Notes on designing a minibinder against the DUF4325 domain-containing protein from Chromatiaceae

Target sequence: MNPTPERQLVPLQHAAERHFFGMRHAAVPERERIEGFLSEGFEVVIDFAGAAVTQSFVDELVGRLILEQGPGVLQRLVFKNCTDDTRAILRFVAADRLDQYLKNNTH
Starting binder sequence: MIEEEIRIIIIMKAEAALEYYNLLKDRIKELIKYADEDDLKFYFRLLLSYKVALKIKKGESFDIDDLAEEVEKEIKKIKEEGKQ

Predicted starting complex, target first:
């Protein structure tokens, strides 16, 4: 019997509130936290509650994970509390970077 | 097998672009006017995917290079308007 992988919570509200001048830059520390948890074998819950995010934030946070690690990383991420805007951004960013990943890894 | 995966992703990307563009459409010119290089590349891909989505939805054939050229011209025009 295999237990469910442990999950770590990454709330985004603080990052979104502190960085108005460079939203892509604001995502980097959060992505590095997620990467750390993933390297330790956790699944990660990304909590968008209270966060008004831009495409550049989402792309740096999640898009880069997909591009660097491949689409399998999505099986280890749980996205919670997305607004309709955030969901639309996330859907496009994920598809866009998956497309790029496949193009980069097709010979 | 690889080609089928690519087709599925293109359709997913086109569907996502349709939804996202419709949320942005009143704001997208402003976003493009002041976008840096990386954001411009993102908006190029979004607008191209939106045009593809319209073609798919209408059942029309298209040449991706022609659509890309249209998007490049649209972005250039928006950037020039933002500098006036």
């Amino acid at each position: 019997m295999n237990p469910t992988p442990e999950r770590q919570l990454v709330p985004l509200q603080h990052a979104a509130e502190r960085h108005f001048f460079g939203m892509r830059h604001a995502a980097v520390p959060e992505r590095e936290r997620i990467e750390g948890f993933l390297s330790e074998g956790f699944e990660v819950v990304i909590d968008f509650a209270g966060a008004a995010v831009t495409q550049s934030f989402v792309d740096e946070l999640v898009g880069r994970l997909i591009l660097e690690q491949g689409p399998g990383v999505l099986q280890r991420l749980v996205f919670k509390n997305c607004t309709d805007d955030t969901r639309a951004i996330l859907r496009f960013v994920a598809a866009d970077r998956l497309d790029q990943y496949l193009k980069n890894n097709t010979h | 097998m690889i080609e089928e995966e690519i087709r599925i992703i293109i359709i997913m990307k086109a569907e996502a672009a349709l939804e996202y563009y419709n949320l942005l459409k009143d704001r997208i010119k402003e976003l493009i006017k002041y976008a840096d290089e990386d954001d411009l590349k993102f908006y190029f891909r979004l607008l191209l995917s939106y045009k593809v989505a319209l073609k798919i939805k209408k059942g029309e054939s298209f040449d991706i290079d022609d659509l890309a050229e249209e998007v490049e011209k649209e972005i250039k025009k928006i950037k020039e308007e933002g500098k006036q």

The complexes described here and the verdicts on them are all computed: a model predicts each interface and judges the change in binding from it, and nothing has been measured.

1. The first variant carries two mutations in the binder's helix 1, Tyr20Arg and Tyr34Asn, and the starting design serves as the running best. Tyr20 lies against the target's Ala88, Ile89 and Phe92, while Tyr34 has no steady contact with the target. The pair is predicted to impair binding severely, so neither mutation is kept. The model can't place this variant reliably, so there are no new contacts to read. A likely reason is that arginine brings charge to a mostly nonpolar patch, but the pair alone can't separate the two mutations.

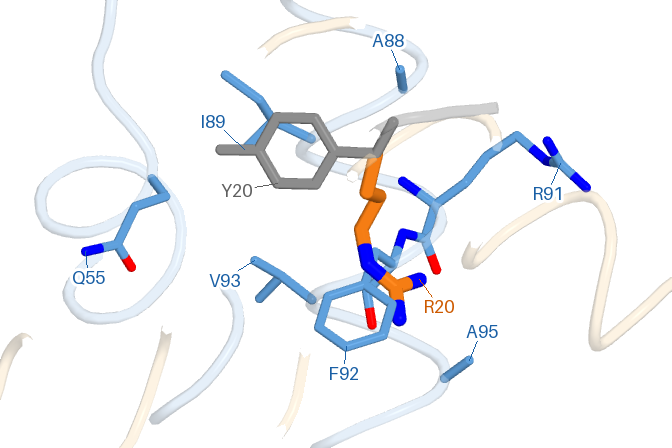
Close-up of Tyr20Arg near the target's Ala88, Ile89 and Phe92, laid onto the earlier design's pose, with the old side chain gray, the new one orange and the target's residues blue. Each close-up shows one of several predicted models, with close polar atoms joined by dashes; the text follows the consensus of the predictions, so the two can differ.

2. Here Tyr20Arg returns with a different partner, Leu31Glu. Leu31 sits further along helix 1 and makes no steady contact with the target; Tyr20 has the nonpolar contacts described above. Predicted affinity is much lower, and the running best is unchanged. Again the placement is too uncertain to give contacts. Charge at position 20 may be the problem once more, though this variant doesn't show what Leu31Glu does by itself.

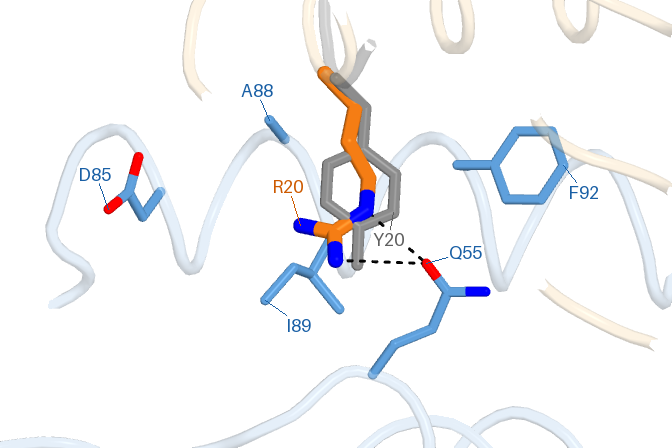
Close-up of Tyr20Arg, with the target's Ala88, Ile89 and Phe92 among the residues drawn.

3. This variant has Tyr20Arg alone, replacing the aromatic ring that rests on the target's Ala88, Ile89 and Phe92. The single mutation is predicted to weaken binding by a large margin, and Tyr20 stays. No dependable pose comes out of the model. Because nothing else changes, the loss belongs to this mutation, probably because a charged, flexible side chain is a poor substitute for an aromatic one beside nonpolar neighbors.

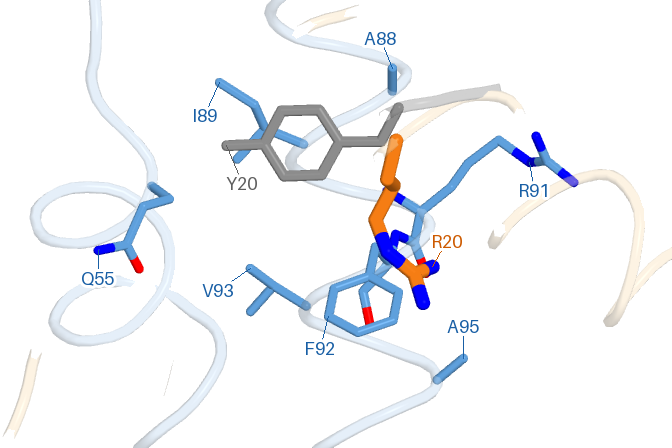
Close-up of Tyr20Arg near the target's Ala88, Ile89 and Phe92, laid onto the earlier design's pose.

4. The next mutation is Ile9Leu, near the start of helix 1. Ile9 packs against the target's Leu98, Asp99 and Leu102. Leucine is equally greasy and has the same number of atoms, but its branch lies elsewhere. The variant is predicted to bind less well, and Ile9 remains. Leu9 still reaches Leu98 and Asp99 but trades Leu102 for Ala95, and the binder's Ser49 now packs on Phe92. The likely reason is side-chain shape, since the polarity hasn't changed.

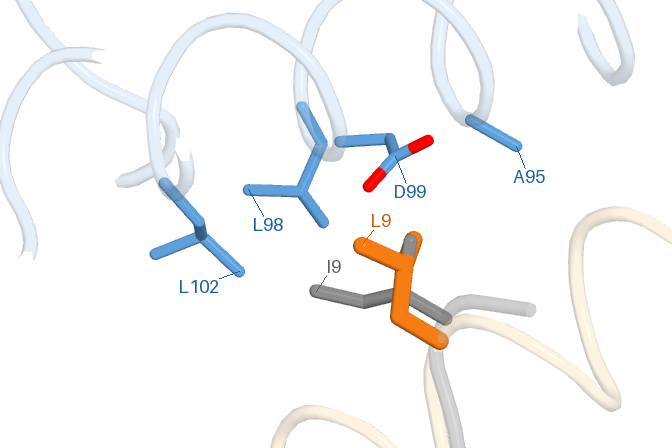
Close-up of Ile9Leu, with the target's Ala95, Leu98, Asp99 and Leu102.

5. Two helix 1 residues change together: Met12Ile and Leu23Phe. Both sit at the margin of the interface, with Met12 only grazing the target's Ala95 and Leu23 in slight contact with Asp84, Asp85 and Ala88. Predicted affinity falls sharply, and both mutations are dropped. The model finds no pose it can trust. Such light contacts don't explain so large a loss, and the pair doesn't show which mutation matters more.

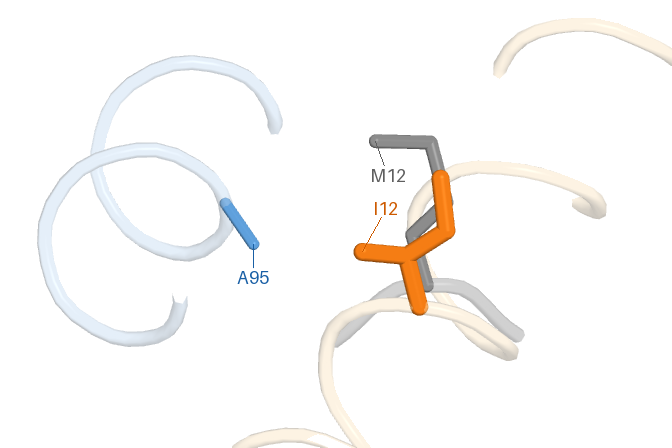
Close-up of Met12Ile, with the target's Ala95.

6. Tyr43Thr shortens a helix 2 side chain that packs on the target's Gln55. The variant is predicted to bind about as well as the running best, which is therefore kept. Thr43 has only a faint contact with Gln55, and Asp39 loses its hydrogen bond to that residue. In exchange, Tyr20 gains a hydrogen bond to Gln55, and Leu24 packs on Asp85 and Ile89. These gains may offset the losses.

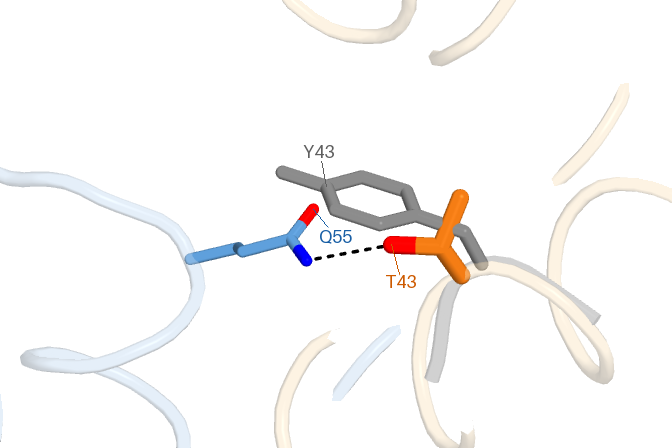
Close-up of Tyr43Thr, with the target's Gln55.

7. Ile6Lys, near the start of helix 1, is paired with Asp38Glu, near the start of helix 2. Neither original residue has a steady contact with the target. The prediction is essentially level, so neither mutation is carried forward. Lys6 still touches nothing steadily. Glu38 forms salt bridges with the target's Arg24 and Arg64 but also comes close to Glu60, which has the same charge. That repulsion may cancel some of the benefit.

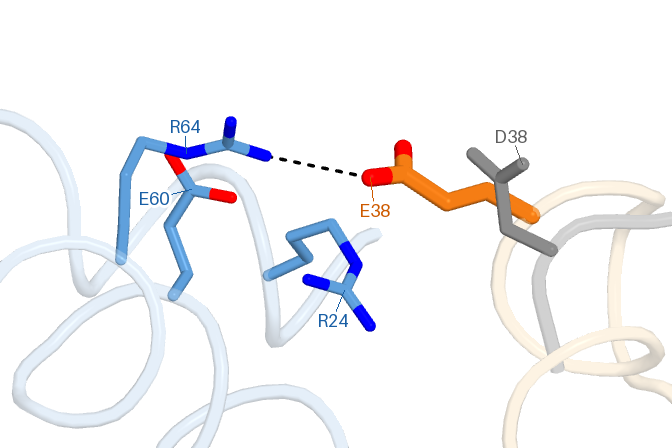
Close-up of Asp38Glu, with the target's Arg24, Glu60 and Arg64.

8. Leu23Ile in helix 1 is combined with Phe42Met in helix 2. Leu23 has slight contacts with the target's Asp84, Asp85 and Ala88, whereas Phe42 packs on Gln55, Phe92 and Val93. Together they are predicted to impair binding heavily, and the running best stands. With no reliable placement, the contacts can't explain the result. Losing an aromatic ring beside Phe92 is one possible cause, but Leu23Ile is not ruled out.

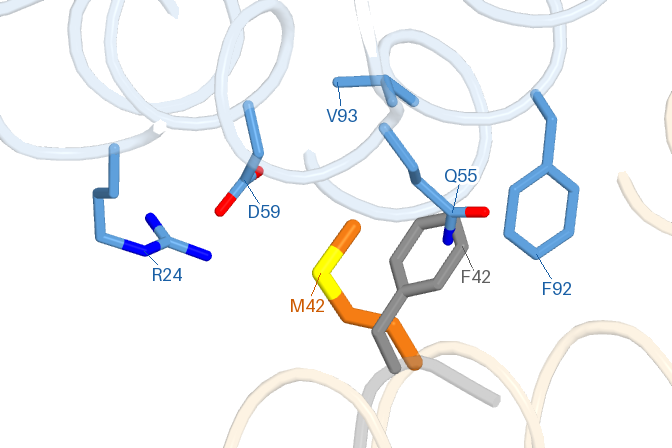
Close-up of Phe42Met, with the target's Gln55, Phe92 and Val93 among the residues drawn.

9. Tyr20Phe keeps the ring at position 20 and removes its hydroxyl, while Ser49Asp puts a negative charge in helix 2. Tyr20 packs on the target's Ala88, Ile89 and Phe92, and Ser49 lightly touches Phe92. Predicted affinity is far lower, so both mutations are rejected. Phe20 retains all three contacts, but Asp49 sits near the target's Asp96, and the whole pose shifts, costing Ile9 its contacts with Leu98 and Asp99. Repulsion between the two aspartates may contribute, though the pair leaves Tyr20Phe untested on its own.

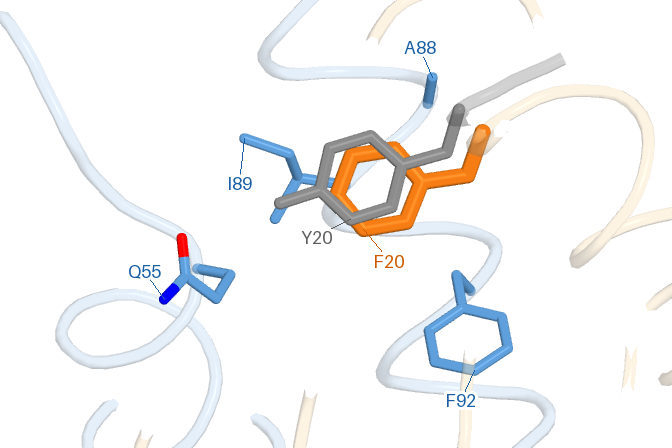
Close-up of Tyr20Phe, with the target's Gln55, Ala88, Ile89 and Phe92.

10. Leu24Asn swaps a greasy helix 1 side chain for a polar one. In the running best, Leu24 has no steady contact with the target. Binding is predicted to be weaker, and Leu24 stays. Asn24 does gain a hydrogen bond to the target's Asp85, but Tyr20 no longer packs on Phe92. Perhaps the new polar contact doesn't repay the lost aromatic one.

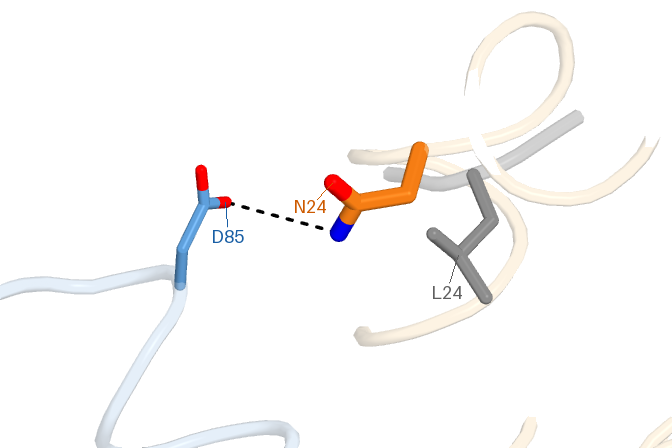
Close-up of Leu24Asn, with the target's Asp85.

11. Ile9Lys and Leu46Ile are made together. Ile9 packs on the target's Leu98, Asp99 and Leu102, and Leu46, in helix 2, packs on Phe92. The variant is predicted to bind less well than the running best, which doesn't change. Ile46 keeps the contact with Phe92, but Lys9 has no steady contact, and the pose shifts. A charged side chain probably suits the leucines poorly, although Leu46Ile could share the blame.

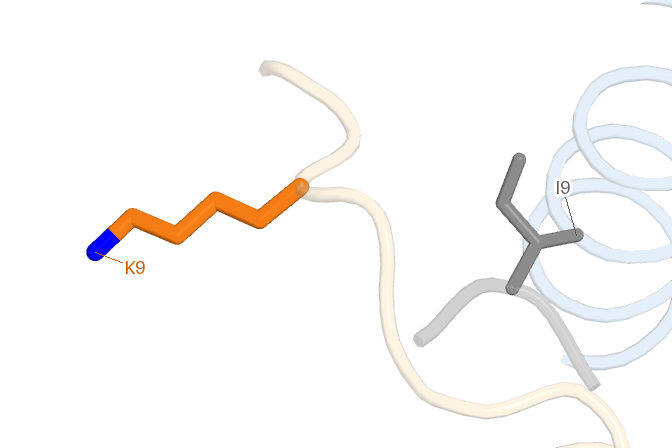
Close-up of Ile9Lys, with the old binder laid onto the new pose and no target residue near enough to be drawn.

12. Lys13His and Ala17Val alter two helix 1 positions that face the same target helix. Lys13 forms salt bridges with Asp96 and Asp99 and packs on Phe92 and Ala95; Ala17 packs on Phe92. The model expects a large loss of affinity, and both original residues are retained. No pose is dependable enough to interpret. Histidine usually carries less positive charge than lysine, which may weaken the pairing with the aspartates, but the added bulk of valine is a confounder.

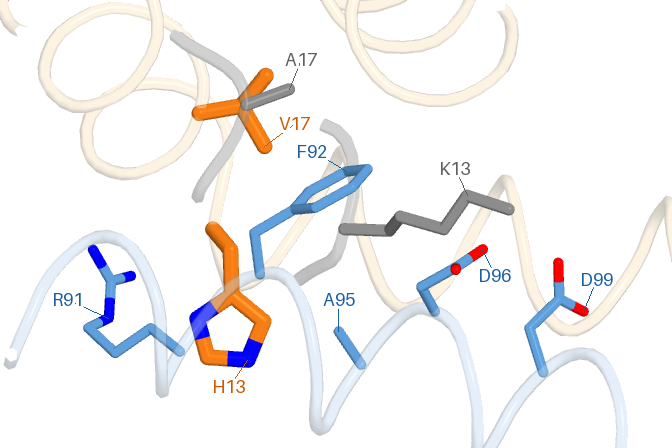
Close-up of Lys13His and Ala17Val near the target's Phe92, Asp96 and Asp99, laid onto the earlier design's pose.

13. Ala16Lys enlarges a small helix 1 residue that packs on the target's Arg91 and Phe92, while Leu46Trp enlarges the helix 2 residue on Phe92. This variant is predicted to be much the weaker binder, and the running best remains. Its placement is unclear. Lysine brings both bulk and a positive charge near Arg91, a plausible source of trouble, but tryptophan adds bulk too.

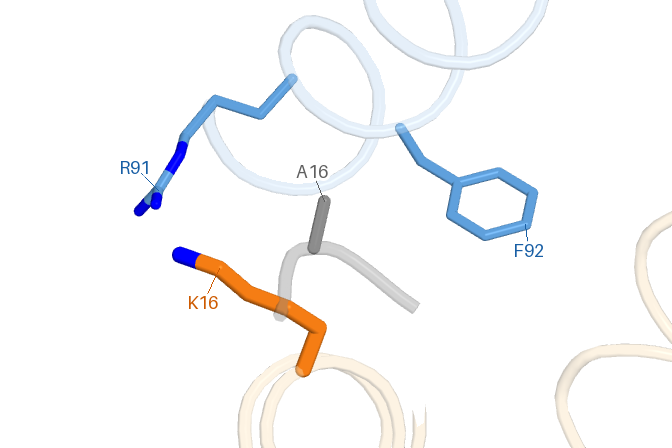
Close-up of Ala16Lys, with the target's Arg91 and Phe92.

14. The same two positions change again, this time to aromatics: Ala16Tyr and Leu46Phe. The original alanine touches Arg91 and Phe92, and the original leucine touches Phe92. Binding is again predicted to suffer badly, and neither mutation is adopted. There is no trustworthy pose here either. Crowding is the likeliest reason, since both side chains grow, but the variant can't say which one matters.

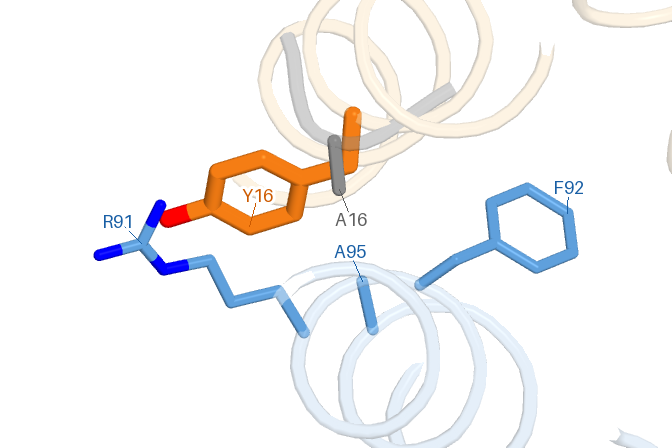
Close-up of Ala16Tyr, with the target's Arg91, Phe92 and Ala95.

15. Leu31Glu now stands alone, without Tyr20Arg. Leu31 is a greasy helix 1 residue with no steady contact with the target. The mutation is predicted to improve binding by a large margin, so Leu31Glu is carried forward in the new running best. Glu31 lightly touches the target's Thr54 and Gln55. Elsewhere, Ile2 packs on Thr106, Leu23 on Asp84 and Leu24 on Asp85. A charged side chain probably suits these polar neighbors better than leucine, though such modest contacts don't fully explain the size of the gain.

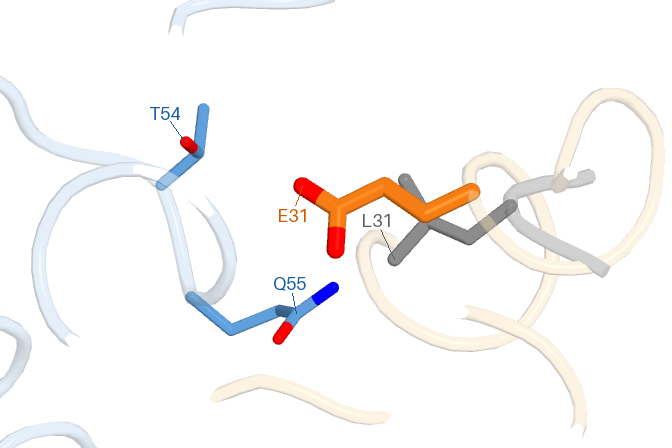
Close-up of Leu31Glu, with the target's Thr54 and Gln55.

16. On top of Leu31Glu come Ile6Lys and Phe42Gly. Ile6 has no steady contact with the target, whereas Phe42 packs on Gln55, Phe92 and Val93. Predicted affinity is higher, and both mutations join the running best. Lys6 just brushes Thr106. Gly42, with no side chain, makes a hydrogen bond to Gln55 through its backbone, while Tyr20 packs on and hydrogen-bonds to Gln55 and Glu31 packs on Thr54. Removing the bulky ring may let the binder sit better around Gln55, but the two mutations aren't separated.

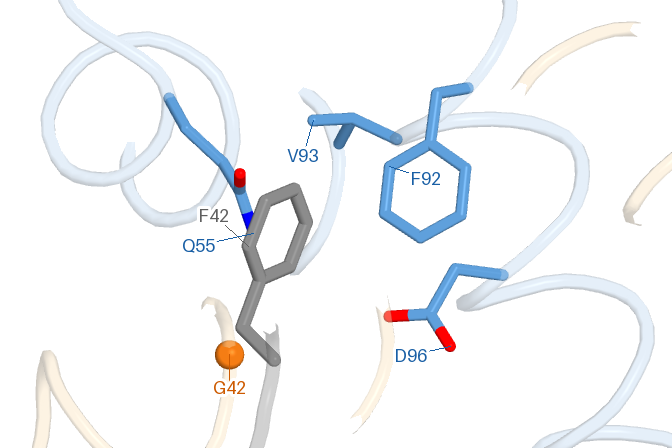
Close-up of Phe42Gly, with the target's Gln55, Phe92, Val93 and Asp96.

17. Ile9Glu and Leu23Phe are added to that three-mutation design. Ile9 still packs on the target's Leu98, Asp99 and Leu102, and Leu23 lightly touches Asp84, Asp85 and Ala88. The pair is predicted to impair binding, so both are left out. Glu9 keeps Leu98 and Leu102 but not Asp99, and Phe23 packs on Asp84 and Ala88. Glutamate's negative charge near Asp99 is a likely drawback, with Leu23Phe an unresolved second factor.

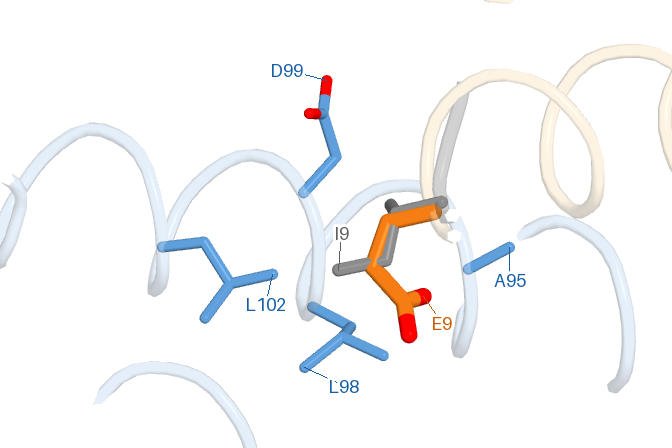
Close-up of Ile9Glu, with the target's Ala95, Leu98, Asp99 and Leu102.

18. Glu19Lys reverses the charge of a helix 1 residue that forms a salt bridge with the target's Arg91. Predicted affinity barely moves, and the running best keeps Glu19. Lys19 has no steady contact with the target, so the salt bridge is lost without a clear predicted cost. It may simply contribute little here.

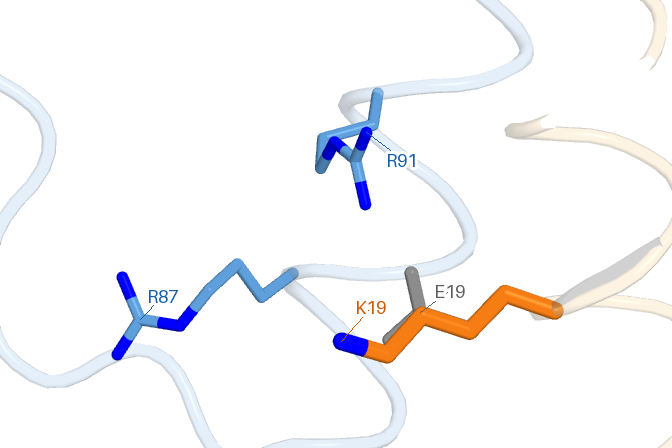
Close-up of Glu19Lys, with the target's Arg87 and Arg91.

The overall best is the design from variant 16, which carries Ile6Lys, Leu31Glu and Phe42Gly and is predicted to bind far better than the start.

Final binder sequence: MIEEEKRIIIIMKAEAALEYYNLLKDRIKEEIKYADEDDLKGYFRLLLSYKVALKIKKGESFDIDDLAEEVEKEIKKIKEEGKQ

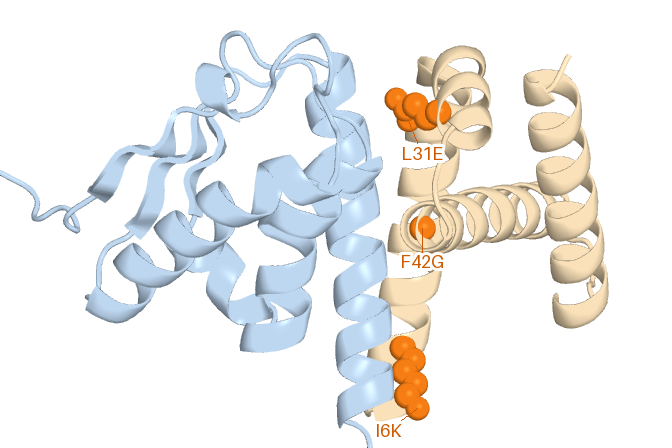
The whole final complex, with the target pale blue, the binder pale orange and the side chains that differ from the start shown as orange spheres.

What this target wants from a binder, as far as the predictions go, is a snug helix against Phe92 and its neighbors, with polar groups around the edge. Position 20 favors an aromatic: arginine fails there even alone, while phenylalanine was tried only beside Ser49Asp. Position 9 favors isoleucine; leucine alone is worse, and lysine and glutamate lose in pairs. Position 24 favors leucine over asparagine. Lys13 and Arg45 suit the acidic Asp96, though Arg45 was never varied and Lys13 only in a pair. Small alanines at 16 and 17 and leucine at 46 look prudent, but those mutations were always combined.

Near Thr54 and Gln55, glutamate at 31 is strongly favored, and glycine at 42 is favored together with Lys6. Positions 19 and 43 look tolerant of the one change tried at each. The predictions advise against charge at position 20, added negative charge near Asp96 or Asp99, and extra bulk where the helix lies close to Phe92, with the last two resting on paired mutations.